# Mutating an antibody against a mycobacterial helix-turn-helix protein

The target is a helix-turn-helix domain-containing protein from Mycobacteriaceae, possibly just one domain of it.

Target sequence: MVTYERVWDALTTTPAEADELHARSQLLHALTSLVHTRGWSVEEAARHLHLTAVRTELLIAGDINAFSLDELRALDDLTRTPGG

The binder is an antibody Fv with a heavy chain (HC) and a light chain (LC).

Starting design: VH: QVQLPESGPRLVKPSETLSLTCSVSGEYIQSIFAEWTWIRQHPGKGLEWIGNIFPAGRAYYSPSLKTRLTISIDTSKNQFYLRLNSATAADTAVYYCARLPFLNLFTPEPEFYKAVWGQGTTVTVSS VL: DIVMTQSPLSLPVTPGEPASISCRSSQSSLDNKGIRSDDWYLQKPGQSPQLLIYLASNRASGVPDRFSGSGSGTYFTLKISRVEAEDVGVYYCMQNNVKRITFGQGTKVEIK

This is the structural model for those sequences.
């Protein structure tokens, strides 16, 4: 059985790089799943996340290089804030 | 929809470099959901994996081709490339580029486990 | 290196009958705690391959439920409960362990 956890260990040269790409990937996946679950259009997601349409498309696309880890954490925090 | 047309010269002379481009539309090539892959099929034969390239740029190559092979990515054009040096008649095949699911973070949810192949391009290596 | 060996290589069928294809891996999927997927593809005549089964037993989106996959370790099976004319083509098993992708030789399914 395939155990799905840390593919970035196979794809990077240092543990620090693997840790960061893993964290970015987890946050990107969570945010793209949220957009899908909420049924948001690009425009709706852009409004809720305070992003431009172009940046929102990159987020939904799961582009690993488009957002820093700090940016992804801030977006994740925004989705957890009541009354938004 | 994701589409992956292959392009490049269909006739390559022996000893020259076989170069192909895969143009990706409908998905950004830096996606965490995909690995980008080259596969070929010799006349009348089965599928043979050539190599792949992942988000963040790491590539892996088939051992039989590794010494002649480079796969690269240009994110600004949303394209990835195959470069196979020192072509011989044995390299004559249909070449496919493919989006395969990247086994990064996901449980086996069908919405993230998708494969899309290009239509294939025939490359002949001949004098 | 991982070798995937399919059986049979040629499978003539009558529409409405079941079909079964096996694939044997030279390395067990259970011997390694690393990432690995064992998948099935169909290449219909004149078409590019399409994913049928992933992670041994999960149907890809849009794949009819007459297709099922099973197996683990060194032995994997694809079954078609009732073959239809549109199911003709070459079936490939495939393993992906991130560093390598390996296809089986293919099984040609055709109407007899």
């Amino acid at each position: 059985m395939v155990t799905y956890e840390r593919v970035w260990d196979a794809l990077t040269t240092t543990p620090a790089e693997a840790d960061e790409l893993h964290a970015r990937s987890q946050l990107l996946h969570a945010l793209t799943s949220l957009v899908h679950t909420r049924g948001w259009s690009v425009e709706e997601a852009a409004r809720h996340l305070h992003l431009t349409a172009v940046r929102t498309e990159l987020l939904i696309a799961g582009d690993i290089n488009a957002f820093s880890l700090d940016e992804l954490r801030a977006l994740d925090d925004l989705t957890r804030t009541p009354g938004g | 929809q994701v589409q992956l047309p292959e392009s490049g010269p269909r006739l390559v002379k022996p000893s020259e470099t076989l170069s192909l481009t895969c143009s990706v539309s409908g998905e950004y090539i830096q996606s965490i959901f995909a690995e980008w892959t080259w596969i070929r099929q010799h006349p009348g034969k089965g599928l043979e994996w050539i190599g792949n390239i992942f988000p963040a740029g790491r590539a892996y190559y088939s051992p039989s081709l590794k010494t002649r092979l480079t796969i690269s990515i240009d994110t600004s054009k949303n394209q990835f490339y195959l470069r196979l040096n020192s072509a011989t008649a044995a390299d004559t095949a249909v070449y496919y580029c493919a989006r395969l699911p990247f086994l990064n973070l996901f449980t086996p949810e069908p919405e993230f486990y998708k494969a899309v192949w290009g239509q294939g391009t025939t490359v002949t290596v001949s004098s | 290196d991982i070798v995937m060996t399919q059986s049979p290589l040629s499978l003539p069928v009558t529409p409405g009958e079941p079909a079964s294809i096996s694939c044997r891996s030279s390395q067990s999927s259970l011997d390694n705690k690393g990432i690995r997927s064992d998948d099935w593809y169909l290449q219909k005549p004149g078409q590019s391959p399409q994913l049928l089964i992933y992670l041994a037993s999960n149907r890809a989106s849009g794949v009819p439920d007459r297709f099922s996959g099973s197996g683990s370790g060194t032995y994997f099976t694809l079954k078609i409960s009732r073959v239809e004319a549109e199911d003709v083509g070459v079936y490939y098993c495939m393993q992906n362990n991130v560093k390598r992708i390996t296809f089986g030789q293919g099984t040609k399914v055709e109407i007899k």

The site spans a hydrophobic helical patch (Val7, Trp8, Leu11), a helical stretch from Ser25 to Thr32, and the region from Ala61 to Ile64, where a helix gives way to a loop. Numbering is sequential along each chain. Binder residues are marked HC or LC, and unmarked residues are the target's.

Every structure and binding effect here is a computational prediction, not a measurement. Each round mutates the parent, meaning the best design so far.

## Round 1: HC N104L

Q: Can HC N104L be regarded as beneficial for engaging the target?

A: No, it is predicted to be inconsequential, and the parent stays. In CDR-H3, leucine keeps asparagine's contacts with Val7 and Trp8 but trades a hydrogen bond to Ser25 for packing, apparently an even exchange.

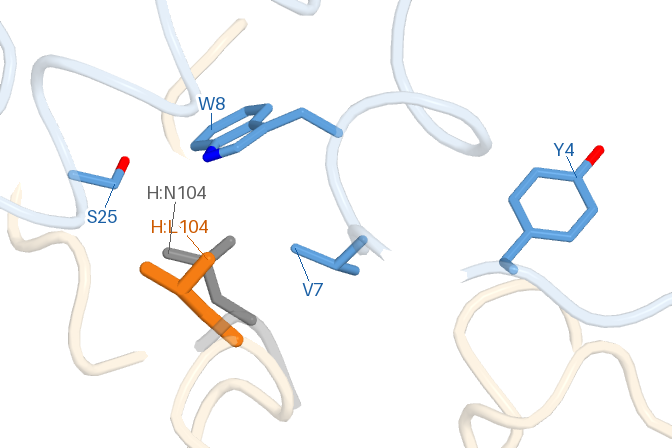
HC N104L beside Val7, Trp8 and Ser25, with the old side chain gray, the new one orange and target residues blue. These views use one predicted model apiece and draw its polar contacts as dashes; only those that persist from model to model count as bonds in the text.

## Round 2: HC F54P

Q: Does HC F54P improve complementarity with the target?

A: Yes, predicted binding improves, making this the new parent. Proline in CDR-H2 lies against Leu11, as phenylalanine did. The hydrogen bond to Ala10's backbone passes from HC Tyr60 to LC Lys99, while HC Arg58 and HC Phe112 lose packing. The compact, rigid ring may seat the loop better.

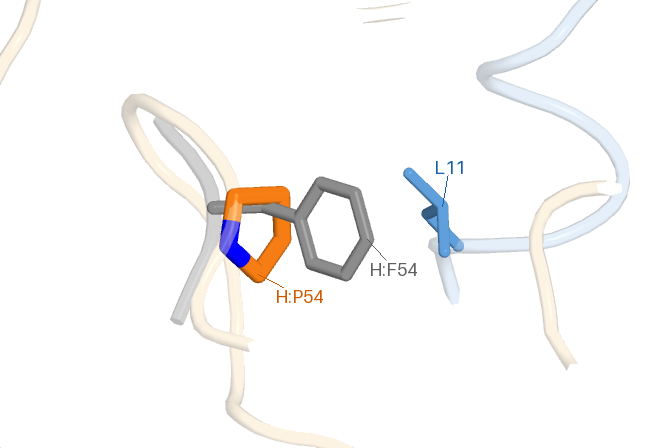
HC F54P beside Leu11.

## Round 3: HC S31I

Q: Will the target be bound less tightly after HC S31I?

A: Yes, far less tightly in the prediction, so it is dropped. In CDR-H1, serine hydrogen-bonds to Ala61's backbone, whereas isoleucine only rests against Ala61 and Gly62. LC contacts with Glu5, Arg6 and Val7 also go, suggesting that the branched side chain shifts the binder.

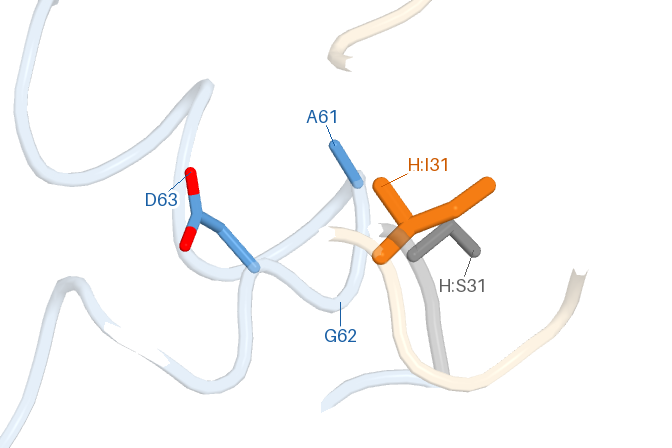
HC S31I with Ala61, Gly62 and Asp63.

## Round 4: LC S37W

Q: Is LC S37W a neutral change for binding?

A: Yes, it is computed to be neutral and is not kept. Neither residue makes lasting target contact from this CDR-L1 position. LC Ile35 loses packing on Glu5, Arg6 and Val7, while LC Lys99 gains Leu11.

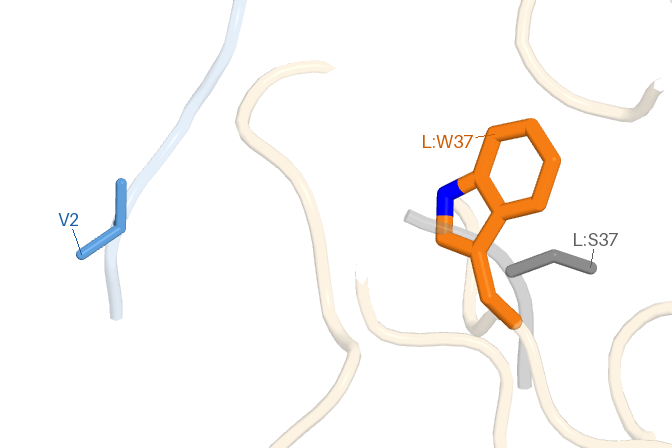
LC S37W shown with Val2.

## Round 5: HC S31R

Q: Is HC S31R an upgrade?

A: No, it is a predicted downgrade, and serine stays. Arginine preserves the bond to Ala61's backbone and adds contact with Gly62, so the contacts don't explain the loss. This position may simply prefer a small residue.

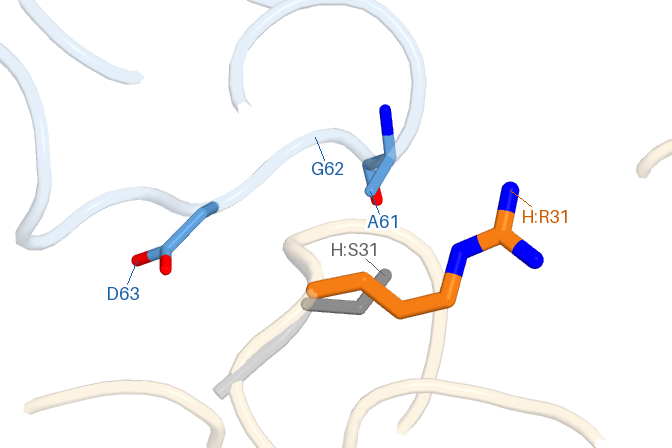
HC S31R with Ala61, Gly62 and Asp63.

## Round 6: HC R58T

Q: Does HC R58T benefit engagement of the target?

A: No, its predicted effect is inconsequential, and the parent stands. The CDR-H2 arginine only grazes Leu11 and Glu17, and threonine only grazes Leu11, so little seems to depend on this charge.

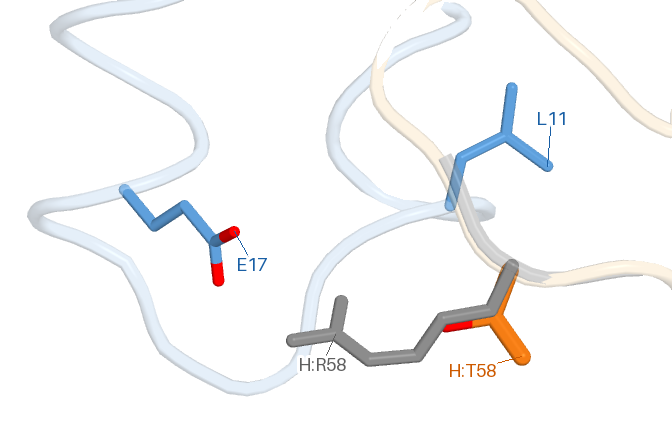
HC R58T near Leu11 and Glu17.

## Round 7: HC F33Y

Q: Does HC F33Y make for a better fit to the target?

A: Yes, modelled binding improves, and the mutation is carried forward. The CDR-H1 ring keeps Thr32, leaves Gly62, and now both packs against and hydrogen-bonds to His29. HC Phe112 also regains His29. The added hydroxyl probably helps by giving the histidine a polar partner.

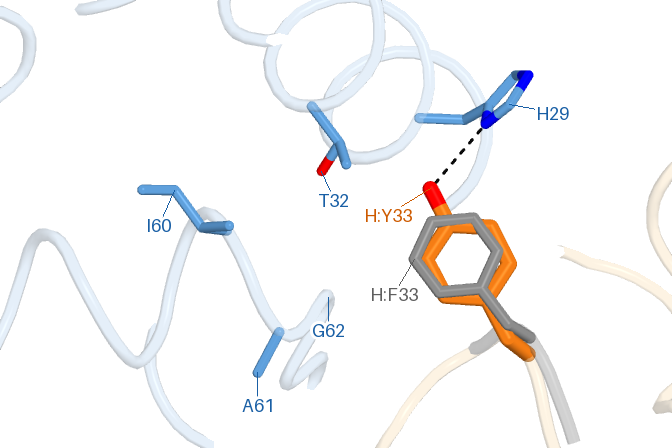
HC F33Y with His29, Thr32 and Gly62.

## Round 8: HC Y60K, HC F112Y and LC I35G

Q: Is the target held less tightly after HC Y60K, HC F112Y and LC I35G?

A: Yes, predicted binding is much weaker, and the set is discarded. HC Lys60 still meets Leu11, and HC Tyr112 still meets His29. LC Gly35 forfeits isoleucine's packing on Glu5, Arg6 and Val7, and its backbone bond moves from Tyr4 to Thr3. LC Lys99 also releases Ala10's backbone. Lost packing may matter, but no mutation can be singled out.

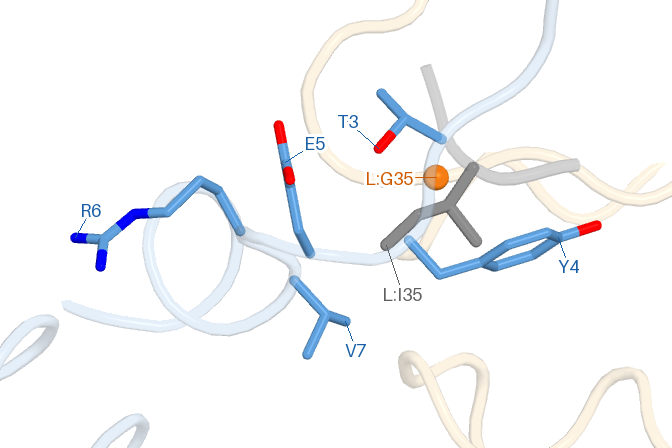
LC I35G beside the stretch from Thr3 to Val7.

## Round 9: HC A56P, HC Y60F and LC N32Y

Q: Are HC A56P, HC Y60F and LC N32Y together neutral for binding?

A: No, they are predicted to be detrimental, and none is kept. HC Pro56 gains packing on Leu21 and a backbone hydrogen bond to Asn65, HC Phe60 keeps Leu11, and LC Tyr32 trades Thr3 for Tyr4, Arg6 and Val7. However, CDR-H1 loses its backbone bond to Ile64 and some packing on His29 and Thr32, which may outweigh those gains.

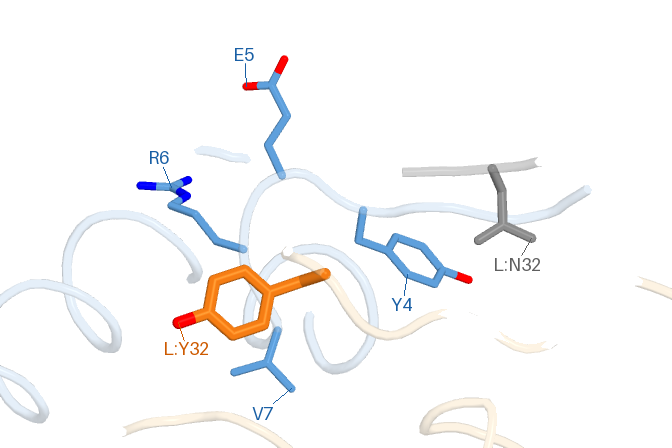
LC N32Y with Tyr4, Arg6 and Val7, the old binder laid onto the new pose.

## Round 10: HC L103R

Q: Is HC L103R an upgrade?

A: No, it is computed to be a downgrade and is left behind. The CDR-H3 leucine hardly reaches Val7, while arginine lies against Tyr4. It may displace CDR-L1, which loses its backbone bond to Tyr4 and contacts with Thr3 and Glu5.

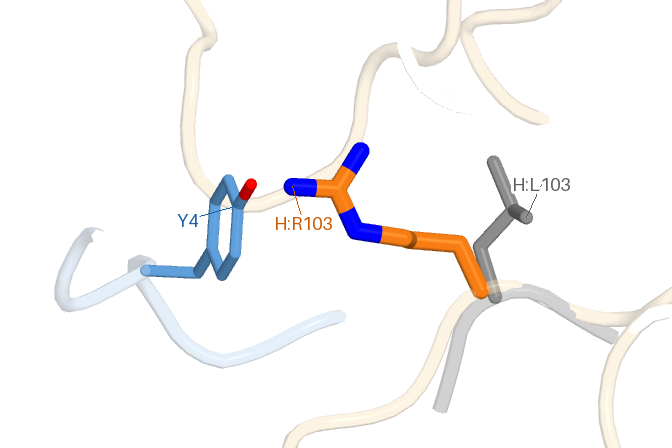
HC L103R beside Tyr4.

## Round 11: HC Y28I, HC N104G and LC I35L

Q: Can HC Y28I, HC N104G and LC I35L be regarded as beneficial?

A: Yes, they are predicted to be beneficial together and form the new parent. HC Ile28 keeps Ala61 and exchanges Leu58 for Asp63. HC Gly104 makes a backbone hydrogen bond to Gln26, where asparagine had only brushed Val7. LC Leu35 packs against Tyr4 and Arg6, giving up Glu5, Val7 and the backbone bond to Tyr4. HC Gln30 gains a hydrogen bond to Asp63 as HC Ser31 loses its bond to Ala61. The credit cannot be divided.

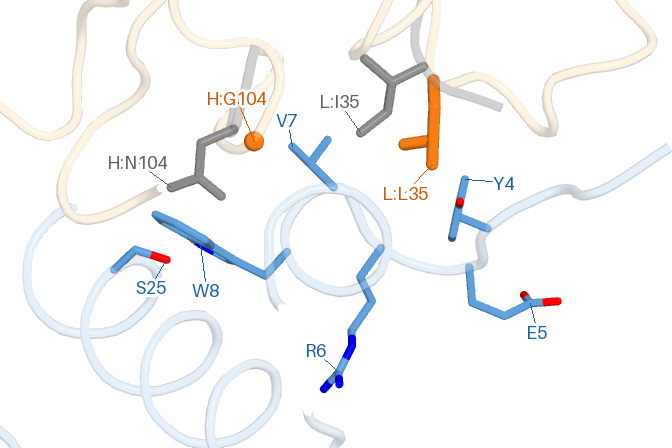
LC I35L and HC N104G with Tyr4, Arg6, Val7 and Ser25.

## Round 12: HC S31D

Q: Does HC S31D improve complementarity at the interface?

A: No, predicted binding worsens sharply, and it is dropped. Serine now only skims Ala61 and Gly62, yet the aspartate variant yields no reliable pose. A negative charge may sit badly near backbone carbonyls and Asp63. Like isoleucine and arginine, aspartate is also larger than serine.

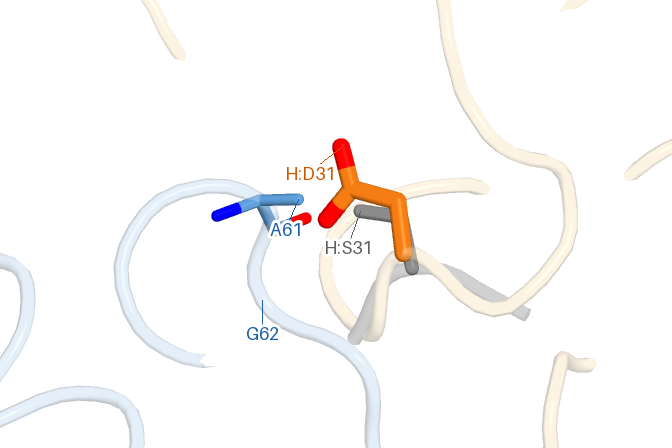
HC S31D with Ala61 and Gly62, the variant laid onto the parent's pose.

## Round 13: HC A56T

Q: Will the target be bound less tightly after HC A56T?

A: Yes, weaker binding is expected, so alanine stays. Its methyl group in CDR-H2 nestles among Trp8, Leu21 and Ile64. Threonine loses Leu21, and the salt bridge from LC Lys33 to Glu5 breaks. A branched, polar group probably fits this hydrophobic spot poorly.

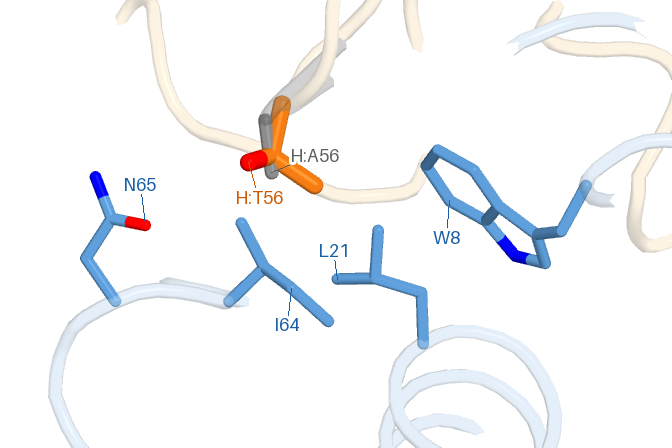
HC A56T among Trp8, Leu21 and Ile64.

## Round 14: HC G57S

Q: Is HC G57S neutral as far as binding goes?

A: Yes, it is modelled as neutral, and the parent is retained. The CDR-H2 glycine has no lasting contact, and serine only brushes Leu11. Elsewhere, HC Phe112 picks up His29 while HC Ile32 loses packing on Gly62.

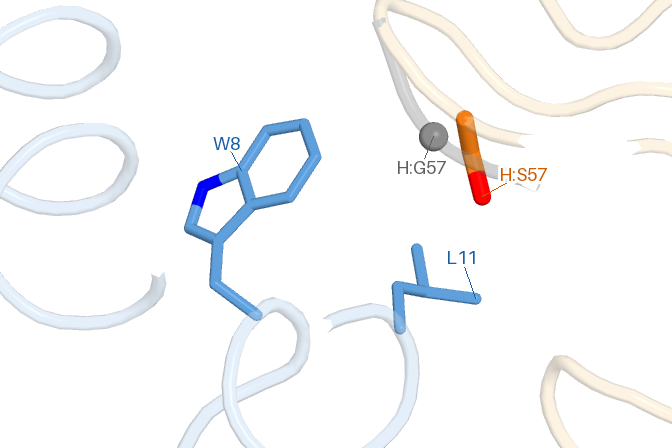
HC G57S near Trp8 and Leu11.

## Round 15: HC I32P

Q: Is HC I32P an upgrade?

A: No, it is a large predicted downgrade and is discarded. This CDR-H1 isoleucine sits among Leu28, His29, Gly62 and Ile64, bonding backbone to backbone with Gly62. With proline, no dependable pose emerges. Its missing amide hydrogen and short ring plausibly undermine both the bond and the packing.

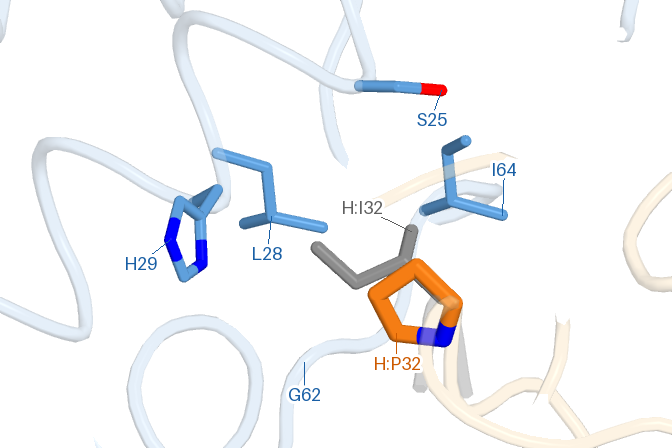
HC I32P with Leu28, His29, Gly62 and Ile64.

## Round 16: HC I32L, HC F102L and LC K99R

Q: Do HC I32L, HC F102L and LC K99R benefit target engagement?

A: No, their combined predicted effect is inconsequential, and they are not adopted. HC Leu32 preserves the Gly62 bond and most of the packing. HC Leu102 keeps Trp8 but loses Val7 and Leu11. LC Arg99 still bonds to Ala10's backbone and adds Tyr4. New CDR-H2 backbone bonds to Leu11 and Asn65 may offset losses, including HC Gln30's bond to Asp63.

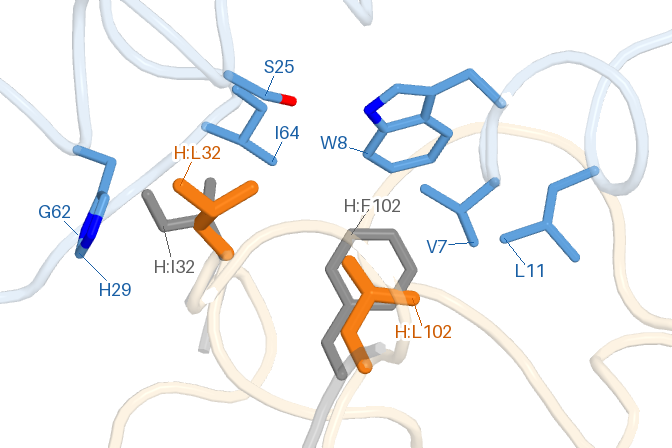
HC I32L and HC F102L with Val7, Trp8, Leu11, His29, Gly62 and Ile64.

## Round 17: HC Y33L

Q: Does HC Y33L improve the fit to the target?

A: No, computed binding worsens, and tyrosine stays. Leucine scarcely reaches His29, losing the hydrogen bond and the Thr32 contact, and the salt bridge to Glu5 also disappears. As in round 7, the hydroxyl-bearing ring seems to matter.

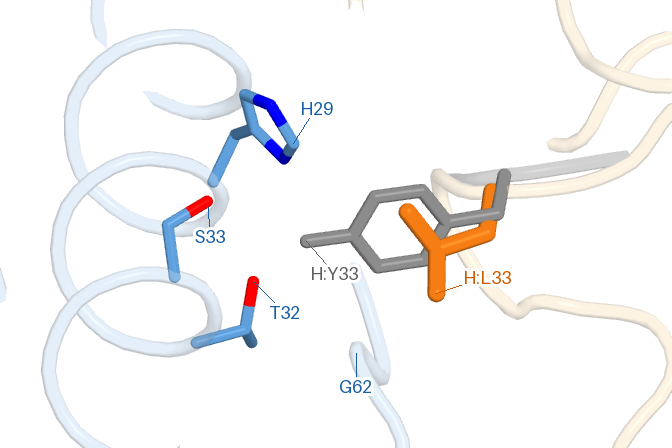
HC Y33L with His29 and Thr32.

## What the target wants from a binder

The best design comes from round 11 and carries HC Y28I, F33Y, F54P and N104G with LC I35L. It is predicted to bind far better than the start, with a confidently modelled interface.

Final design: VH: QVQLPESGPRLVKPSETLSLTCSVSGEIIQSIYAEWTWIRQHPGKGLEWIGNIPPAGRAYYSPSLKTRLTISIDTSKNQFYLRLNSATAADTAVYYCARLPFLGLFTPEPEFYKAVWGQGTTVTVSS VL: DIVMTQSPLSLPVTPGEPASISCRSSQSSLDNKGLRSDDWYLQKPGQSPQLLIYLASNRASGVPDRFSGSGSGTYFTLKISRVEAEDVGVYYCMQNNVKRITFGQGTKVEIK

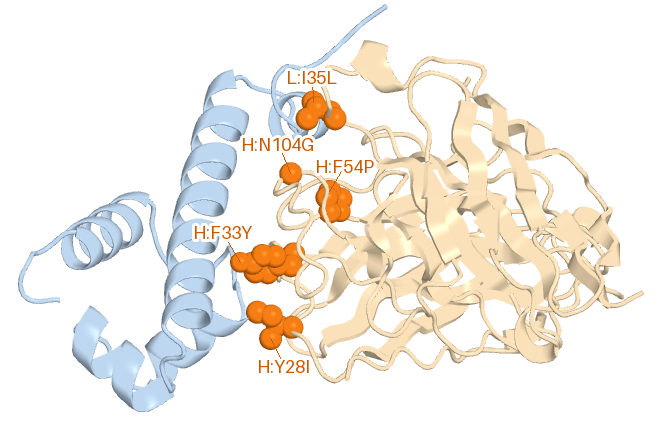
The whole final complex, with the target pale blue, the binder pale orange and side chains that differ from the start as orange spheres.

The predictions favor a CDR-H1 fitted closely to the target's backbone. HC position 32 suits an aliphatic residue that can hydrogen-bond to Gly62, HC 33 a tyrosine facing His29, and HC 31 a small serine. HC Gln30 adds bonds to Asp63 and Ile64.

Around Val7, Trp8 and Leu11, they favor nonpolar contact from compact HC Pro54 and HC Ala56, alongside HC Phe102 and LC Val98. At the edges, LC Leu35 covers Tyr4 and Arg6, LC Lys33 pairs with Glu5, and LC Lys99 bonds to Ala10's backbone. The substitutions tried at HC 57, HC 58 and LC 37 matter little.

The predictions argue against larger or charged residues at HC 31, proline at HC 32, leucine at HC 33, threonine at HC 56 and arginine at HC 103, and against gaining contacts elsewhere at CDR-H1's expense.